# A nanobody against an ACB domain: greasy patches among positive charges

This site on a eukaryotic ACB domain-containing protein poses a mixed chemical problem. Its helices offer hydrophobic and aromatic side chains, but lysines and an arginine lie among them, and a polar loop runs alongside. A binder must cover the nonpolar surface without leaving nearby charges and hydrogen-bonding groups unsatisfied.

Target sequence: MPSAAFETAAAEVKKFKTTPNNDELLKLYGLFKQAKEGDSKNDKPSVFDPRARAKWQHWEDLKGTLPAEAETQYIALVEELKPKYT

Starting nanobody: QVQLVESGGGLVQPGGSLRLSCAASGFLFSLYTMAWFRQAPGKEREGVSWLKLIDGSTTYVDSVKDRFTISRHNANNTVYLQMNMLKPEDTAIYYCAAVNFQRDPDSEEDYDYWGQGTQVTVSS

Folding the sequences together gives this model.
């Protein structure tokens, strides 16, 4: 179960006033999924959907990271991004 | 104060066309996937079309491919669903919905915001 701190961080992302860059968005996505769901269980998405492929790859690259560690990294990333985007 | 307001529904003959609109406000549009869902009487609600605002990519269920087009207004937070070659099986309440980029757009329970729905009826 994700911590209250993790859920607070996720809510902060919804309050962003401007769009993070693509690398930042993919990192947020990968860490969020690893924290919530653990290692990716999905097969590699089709090459005709390159956006889904990039999101999956960032999640898959976190394979083996404990959900609690992914939470810690997600929270830290959100705190780093908040001054830039809120 | 997030709002999604659908319009453009109505009654149309088979083979006809309708354009649905969804006016969105109160959130940073670019961080969302906008979607159209539909629910026919007695059936579960199903996704129809998706527009990822980050990169403009679109996705459709097979049953509406080449007939429906999702798009956005250039200057405001309005999403459209152009529905061509309408069939009686397209009859449903159509809902505009928004999901944050971190969530799964295929998972209806992950959606943050929903409109009230607009009825589309294709008479036969």
């Amino acid at each position: 179960m994700p911590s209250a701190a993790f859920e607070t961080a996720a809510a902060e992302v919804k309050k962003f006033k401007t769009t993070p860059n693509n690398d930042e968005l993919l990192k947020l996505y990968g860490l969020f999924k690893q924290a919530k769901e653990g290692d990716s269980k999905n097969d590699k998405p089709s090459v005709f959907d390159p956006r889904a492929r990039a999101k999956w790859q960032h999640w898959e690259d976190l394979k083996g990271t404990l959900p609690a560690e992914a939470e810690t990294q997600y929270i830290a990333l959100v705190e780093e991004l908040k001054p830039k985007y809120t | 104060q997030v709002q999604l307001v659908e319009s453009g529904g109505g009654l149309v003959q088979p083979g006809g066309s309708l354009r649905l609109s969804c006016a969105a406000s109160g959130f940073l549009f670019s961080l969302y996937t906008m979607a159209w869902f539909r629910q026919a009487p007695g059936k579960e609600r199903e996704g129809v079309s998706w527009l990822k605002l980050i990169d403009g990519s679109t996705t459709y269920v097979d049953s509406v491919k080449d007939r429906f087009t999702i798009s956005r207004h250039n200057a405001n937070n309005t999403v459209y669903l152009q529905m061509n070659m309408l069939k009686p099986e397209d009859t449903a309440i159509y809902y505009c919905a928004a999901v944050n980029f971190q969530r799964d757009p295929d998972s209806e329970e992950d959606y943050d915001y929903w409109g009230q729905g607009t009825q589309v009826t294709v008479s036969s």

Nothing here was measured: the structures are predicted, and every statement about binding is inferred from them. Each mutant is compared with the template, the best design up to that point. Mutations are always in the nanobody, which is numbered sequentially rather than by an antibody scheme.

## The edges of the site

The first mutant changes leucine 31 to phenylalanine in CDR1, and predicted affinity decreases sharply. Leu31 only grazes the target's Val13, Phe16, Thr19, Pro20 and Leu25, and the mutant yields no reliable complex. A rigid ring may fit poorly among these neighbours.

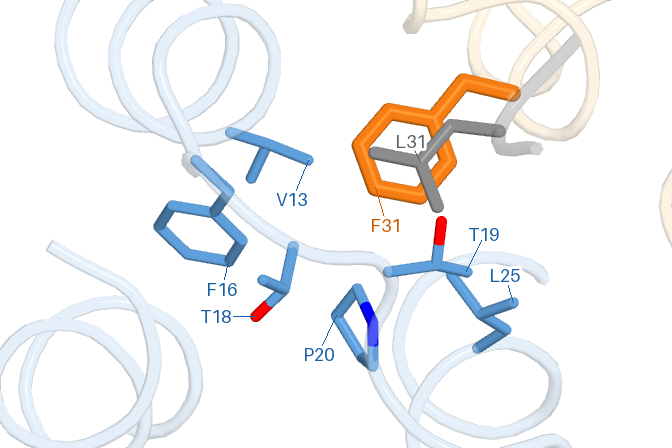
Leucine 31 to phenylalanine near target Val13, Phe16, Pro20 and Leu25, with the old side chain gray, the new one orange and target residues blue. The close-ups each come from a single predicted structure, whose polar contacts are dashed; only those that persist from model to model count as bonds in the text.

Changing asparagine 100 to serine in CDR3 is predicted to be harmless, though no help. Both small polar residues just brush the target's Lys14, so the amide seems dispensable. The template keeps Asn100.

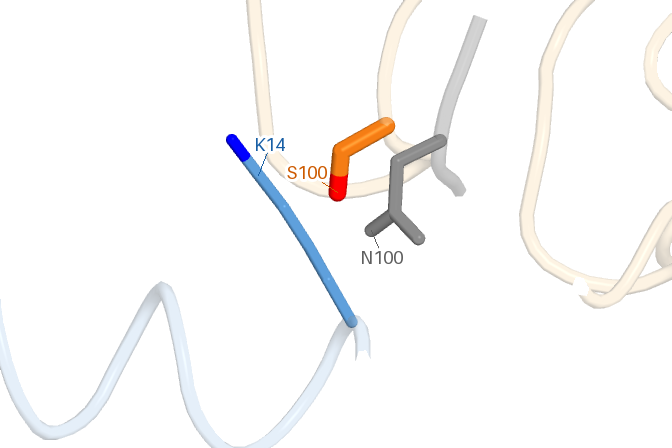
Asparagine 100 to serine beside target Lys14.

With leucine 28 to phenylalanine and serine 107 to arginine, the next mutant comes out ahead in the prediction. Phe28 lies against the target's Phe16, Lys17 and Thr18, as leucine did. In CDR3, Arg107 forms a salt bridge to target Glu37 where serine had no lasting contact, while the binder's Ser30 loses its hydrogen bond to target Thr19. Either mutation could supply the gain, and both enter the template.

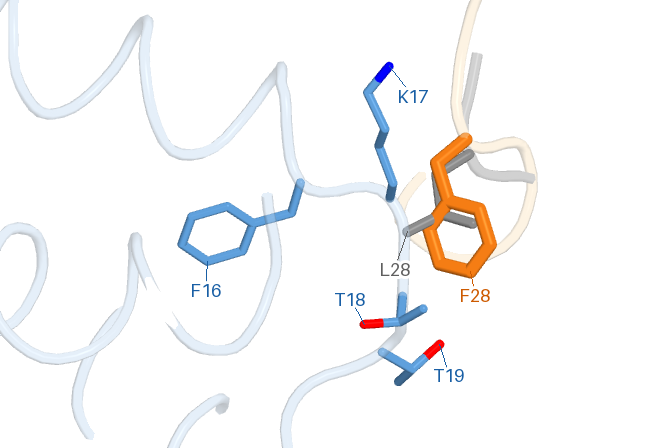
Leucine 28 to phenylalanine against target Phe16, Lys17, Thr18 and Thr19.

## The helical face and its charges

Pairing phenylalanine 28 to tyrosine with phenylalanine 101 to valine is predicted to impair binding severely. The model cannot place this mutant with confidence. In the template, Phe101 of CDR3 covers the target's Val13, Leu25 and Leu28, and valine is probably too short to do so, although the added hydroxyl at position 28 may share the blame.

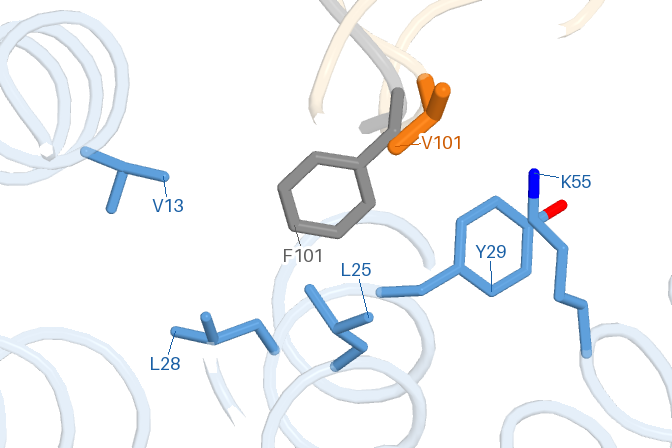
Phenylalanine 101 to valine, laid onto the template's pose, with target Val13, Leu25, Leu28 and Tyr29.

A mutant combining lysine 52 to glutamate and aspartate 112 to glutamine is far less likely to bind, by the model, and again lacks a dependable pose. Lys52 in CDR2 has no stable target contact, whereas Asp112 in CDR3 pairs with target Lys14. Neutral glutamine cannot form that salt bridge, a plausible cause that is not separated from the charge reversal at position 52.

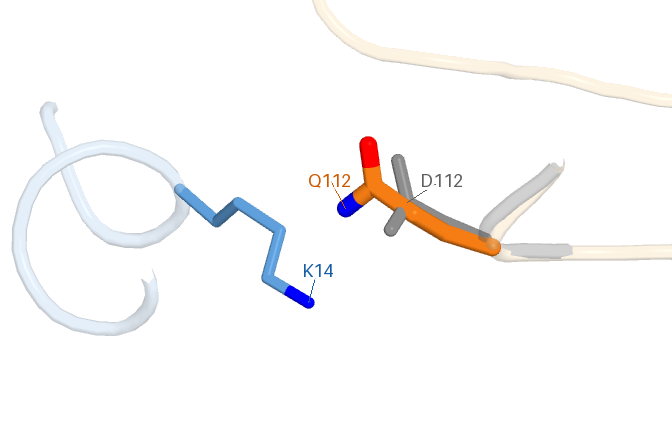
Aspartate 112 to glutamine, laid onto the template's pose, beside target Lys14.

Arginine 103 to tyrosine, in CDR3, is predicted to improve binding. Arginine rests on the target's Phe32 but holds a positive charge near target Lys36. Tyrosine keeps the Phe32 contact and adds packing on Lys14, against which the binder's Asp112 now also packs. Relief of repulsion and a flat ring against the lysine probably outweigh the loss of the salt bridge from binder Arg107. Tyr103 is carried forward.

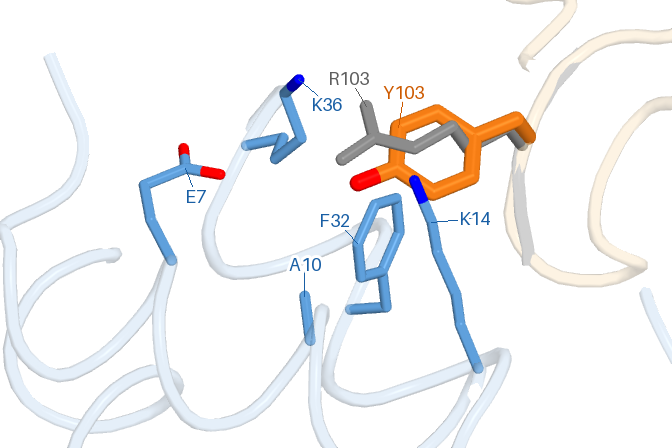
Arginine 103 to tyrosine among target Lys14, Phe32 and Lys36.

When serine 57 to tyrosine accompanies tyrosine 103 to tryptophan, the design falls far behind in the prediction. Tryptophan stays on the target's Phe32 but exchanges Lys14 for Lys36, and Tyr57 in CDR2 loses serine's faint contact with target Arg51. The binder's Ile54 leaves target Leu25, although Ser30 regains its bond to target Thr19. The added bulk may shift the nanobody, but neither mutation can be singled out.

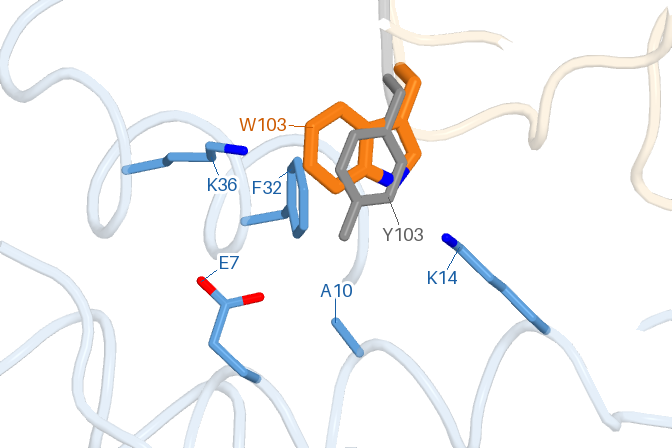
Tyrosine 103 to tryptophan among target Lys14, Phe32 and Lys36.

## Around the target's Lys14 and Leu25

Two CDR1 mutations, phenylalanine 28 to asparagine and tyrosine 32 to phenylalanine, are together predicted to be helpful. Asn28 trades packing on the target's Lys17 and Thr18 for a hydrogen bond to the backbone of Phe16, chemistry that plausibly suits an exposed loop. Binder residue 32 barely reaches target Lys14 with or without its hydroxyl, and binder Leu31 stops packing on target Pro20. The template takes both mutations, their separate contributions unknown.

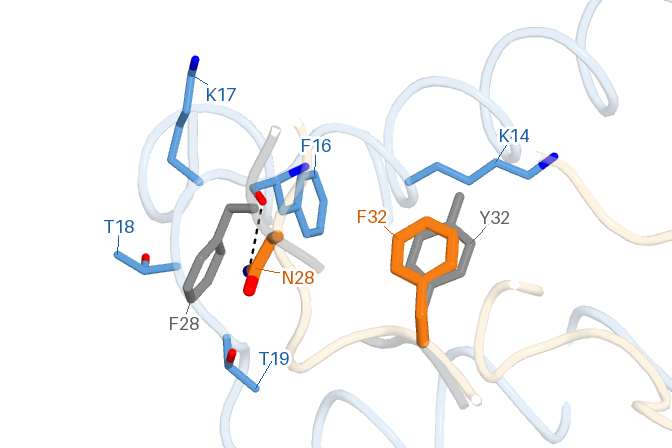
Phenylalanine 28 to asparagine and tyrosine 32 to phenylalanine near target Lys14, Phe16, Lys17 and Thr18.

Predicted affinity decreases steeply for isoleucine 54 to tyrosine combined with asparagine 100 to phenylalanine. In CDR2, Tyr54 gives up isoleucine's packing on target Leu25 and only skims Lys55. Asn100 packs on Lys14 in this template, and Phe100 extends to Val13 as well. The binder's Phe101 gains target Tyr29, but its Gln102 and Tyr103 lose Val13 and Lys14 respectively, suggesting that the new ring displaces its neighbours.

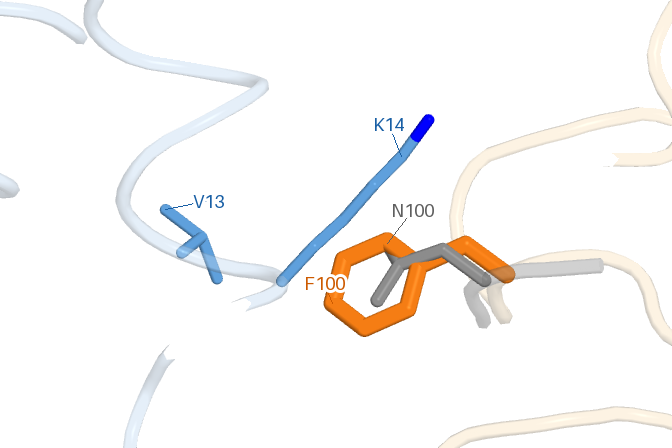
Asparagine 100 to phenylalanine beside target Val13 and Lys14.

Isoleucine 54 to tyrosine alone also comes out behind in the prediction, though less drastically. The ring again forfeits target Leu25 for a glancing contact with Lys55. New hydrogen bonds, from binder Asn28 to target Thr19 and from the backbone of binder Asp55 to target Arg51, apparently do not repay the lost hydrophobic packing.

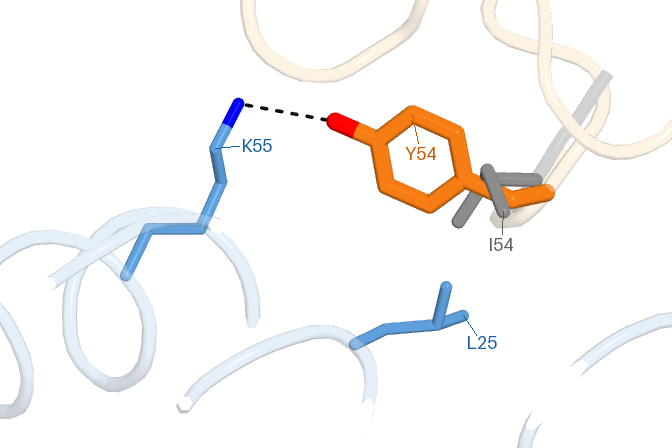
Isoleucine 54 to tyrosine near target Leu25 and Lys55.

The mutant with asparagine 100 to threonine and phenylalanine 101 to tryptophan is much less likely to bind, by the model. Threonine keeps the contact with target Lys14. Tryptophan retains Val13, Leu25 and Leu28, adds Tyr29, and hydrogen-bonds to the Leu25 backbone. Yet the binder's Gln102 comes off Val13 and its Tyr103 off Lys14, so a richer set of contacts at one position may come at the expense of the loop.

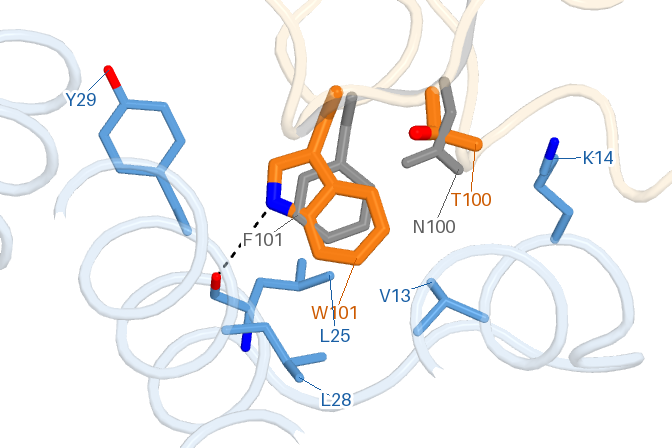
Phenylalanine 101 to tryptophan and asparagine 100 to threonine with target Val13, Lys14, Leu25, Leu28 and Tyr29.

On its own, asparagine 100 to phenylalanine is predicted to be very harmful. The ring packs on the target's Val13 and Lys14, and binder Gln102 again loses Val13. Since serine was tolerated earlier, crowding is a reasonable inference.

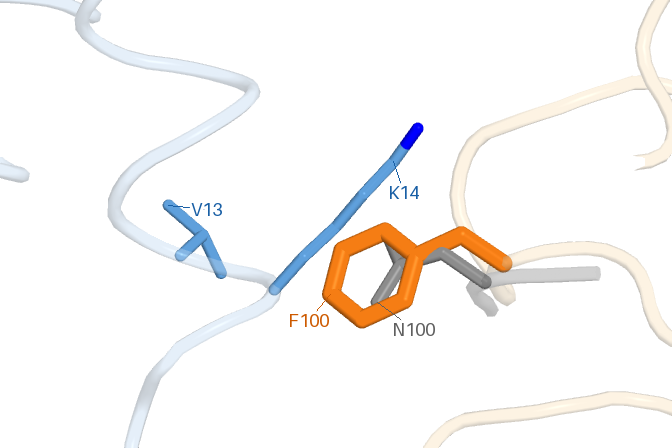
Asparagine 100 to phenylalanine, as a single mutation, beside target Val13 and Lys14.

Changing glutamine 102 to valine along with tyrosine 103 to methionine is predicted to impair binding greatly. No trustworthy complex emerges. In the template, Gln102 packs on the target's Val13, Phe32 and Tyr74 and hydrogen-bonds to Tyr74. Valine lacks both the reach and the amide, while methionine removes the ring lying on Lys14 and Phe32. Either loss could be decisive.

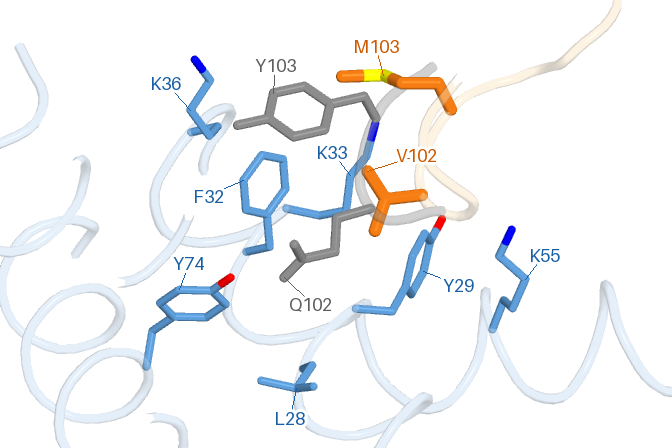
Glutamine 102 to valine and tyrosine 103 to methionine near target Phe32, Lys36 and Tyr74.

## CDR2 and the flanking loops

For isoleucine 54 to tyrosine together with aspartate 55 to glutamate, predicted affinity increases. Tyr54 now packs on the target's Asn22, Leu25, Leu26, Arg51 and Lys55, hydrogen-bonding to Asn22 and, through the backbone, to Arg51. Glu55 packs on Arg51 and Ala52, and its salt bridge goes to Lys55, where aspartate's went to Arg51.

Elsewhere, the backbone of binder Phe101 bonds to target Lys55, and binder Lys52 no longer sits near that like charge. The binder's Asn28 exchanges its Phe16 bond for one to Thr19 and packs on Lys17, while its Leu31 leaves Thr19. Because tyrosine alone was unfavourable, the longer acid probably lets the ring settle, although glutamate is never tested alone. Both mutations join the template.

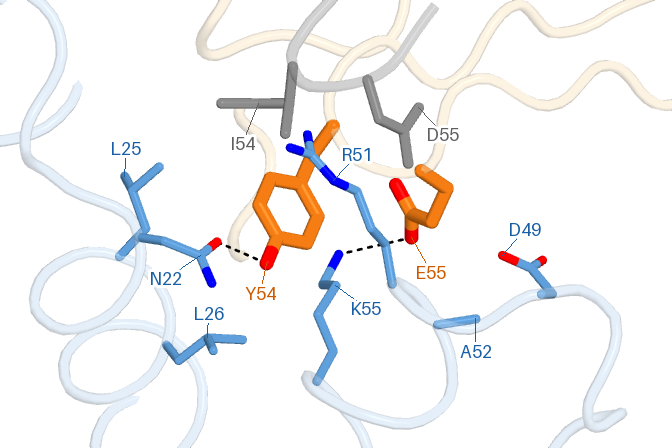
Isoleucine 54 to tyrosine and aspartate 55 to glutamate among target Asn22, Leu25, Leu26, Arg51, Ala52 and Lys55.

Glutamate 55 to aspartate, with asparagine 100 to leucine, puts the design far behind in the prediction. Asp55 still touches target Arg51, with a backbone hydrogen bond, but loses Ala52 and the Lys55 salt bridge, and binder Tyr54 withdraws from Asn22 and Leu26. This supports a coupling between positions 54 and 55. However, Leu100 reaches target Val13 as phenylalanine did and may contribute.

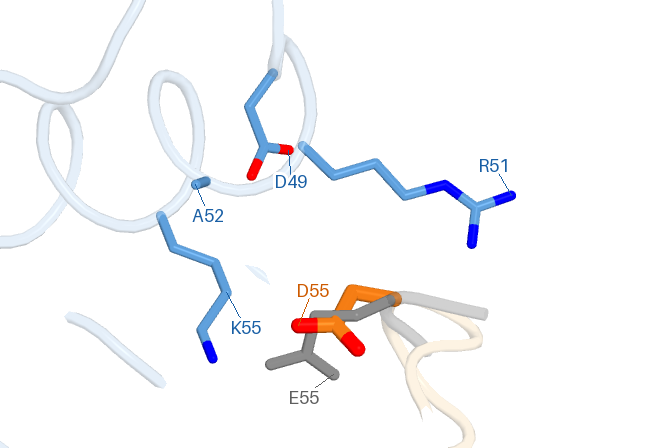
Glutamate 55 to aspartate near target Arg51, Ala52 and Lys55.

Leucine 31 to tyrosine plus asparagine 100 to tyrosine is predicted to be strongly harmful. Tyr31 replaces leucine's light contacts with packing and hydrogen bonds at the target's Thr18 and Thr19 backbone, and Tyr100 spreads over Val13 and Lys14. The binder's Phe101 gains Tyr29, but its Asn28 loses Lys17 and Thr19, and its Phe32 loses Lys14. Both rings may intrude, as phenylalanine seemed to at each position.

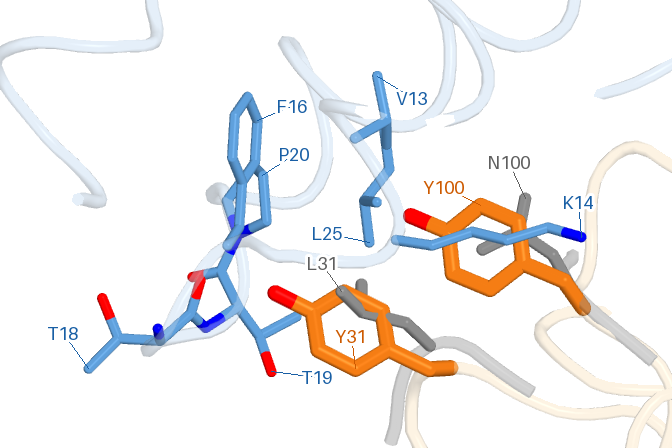
Leucine 31 to tyrosine and asparagine 100 to tyrosine near target Val13, Lys14, Thr18 and Thr19.

## The resulting interface

The best design carries Asn28, Phe32, Tyr54, Glu55, Tyr103 and Arg107. It comes out far ahead of the starting nanobody in the prediction, with a confidently modelled interface.

Final nanobody: QVQLVESGGGLVQPGGSLRLSCAASGFNFSLFTMAWFRQAPGKEREGVSWLKLYEGSTTYVDSVKDRFTISRHNANNTVYLQMNMLKPEDTAIYYCAAVNFQYDPDREEDYDYWGQGTQVTVSS

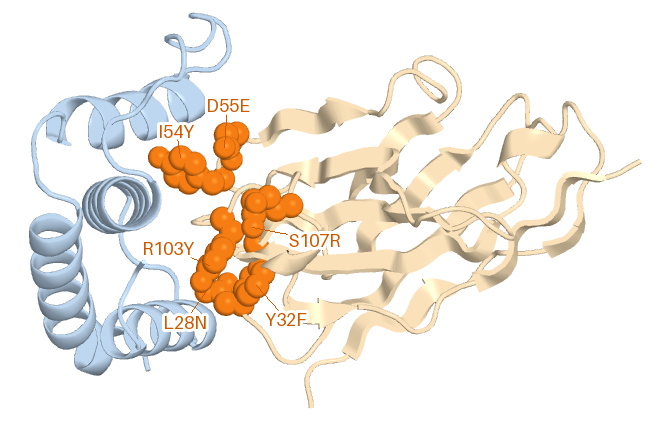
The final complex, with the target pale blue, the binder pale orange and side chains that differ from the start as orange spheres.

The predictions favor an interface carried by CDR3 and CDR2. In CDR3, that means phenylalanine at 101 on the target's Leu25 and Leu28, glutamine at 102 bonding to Tyr74, a neutral tyrosine ring at 103 across Lys14 and Phe32, and an acid at 112 paired with Lys14. In CDR2, tyrosine at 54 is favored when glutamate at 55 accompanies it and reaches target Lys55. Small polar residues at CDR1 positions 28 and 30 suit the loop around target Thr19.

The predictions disfavor rings at binder positions 31 and 100 and a positive charge at 103. On the weaker evidence of paired mutations, they also discourage valine at 101 or 102, tryptophan at 101 or 103, and loss of the acid at 112. Added contacts are often a poor bargain here when they cost neighbouring residues their own.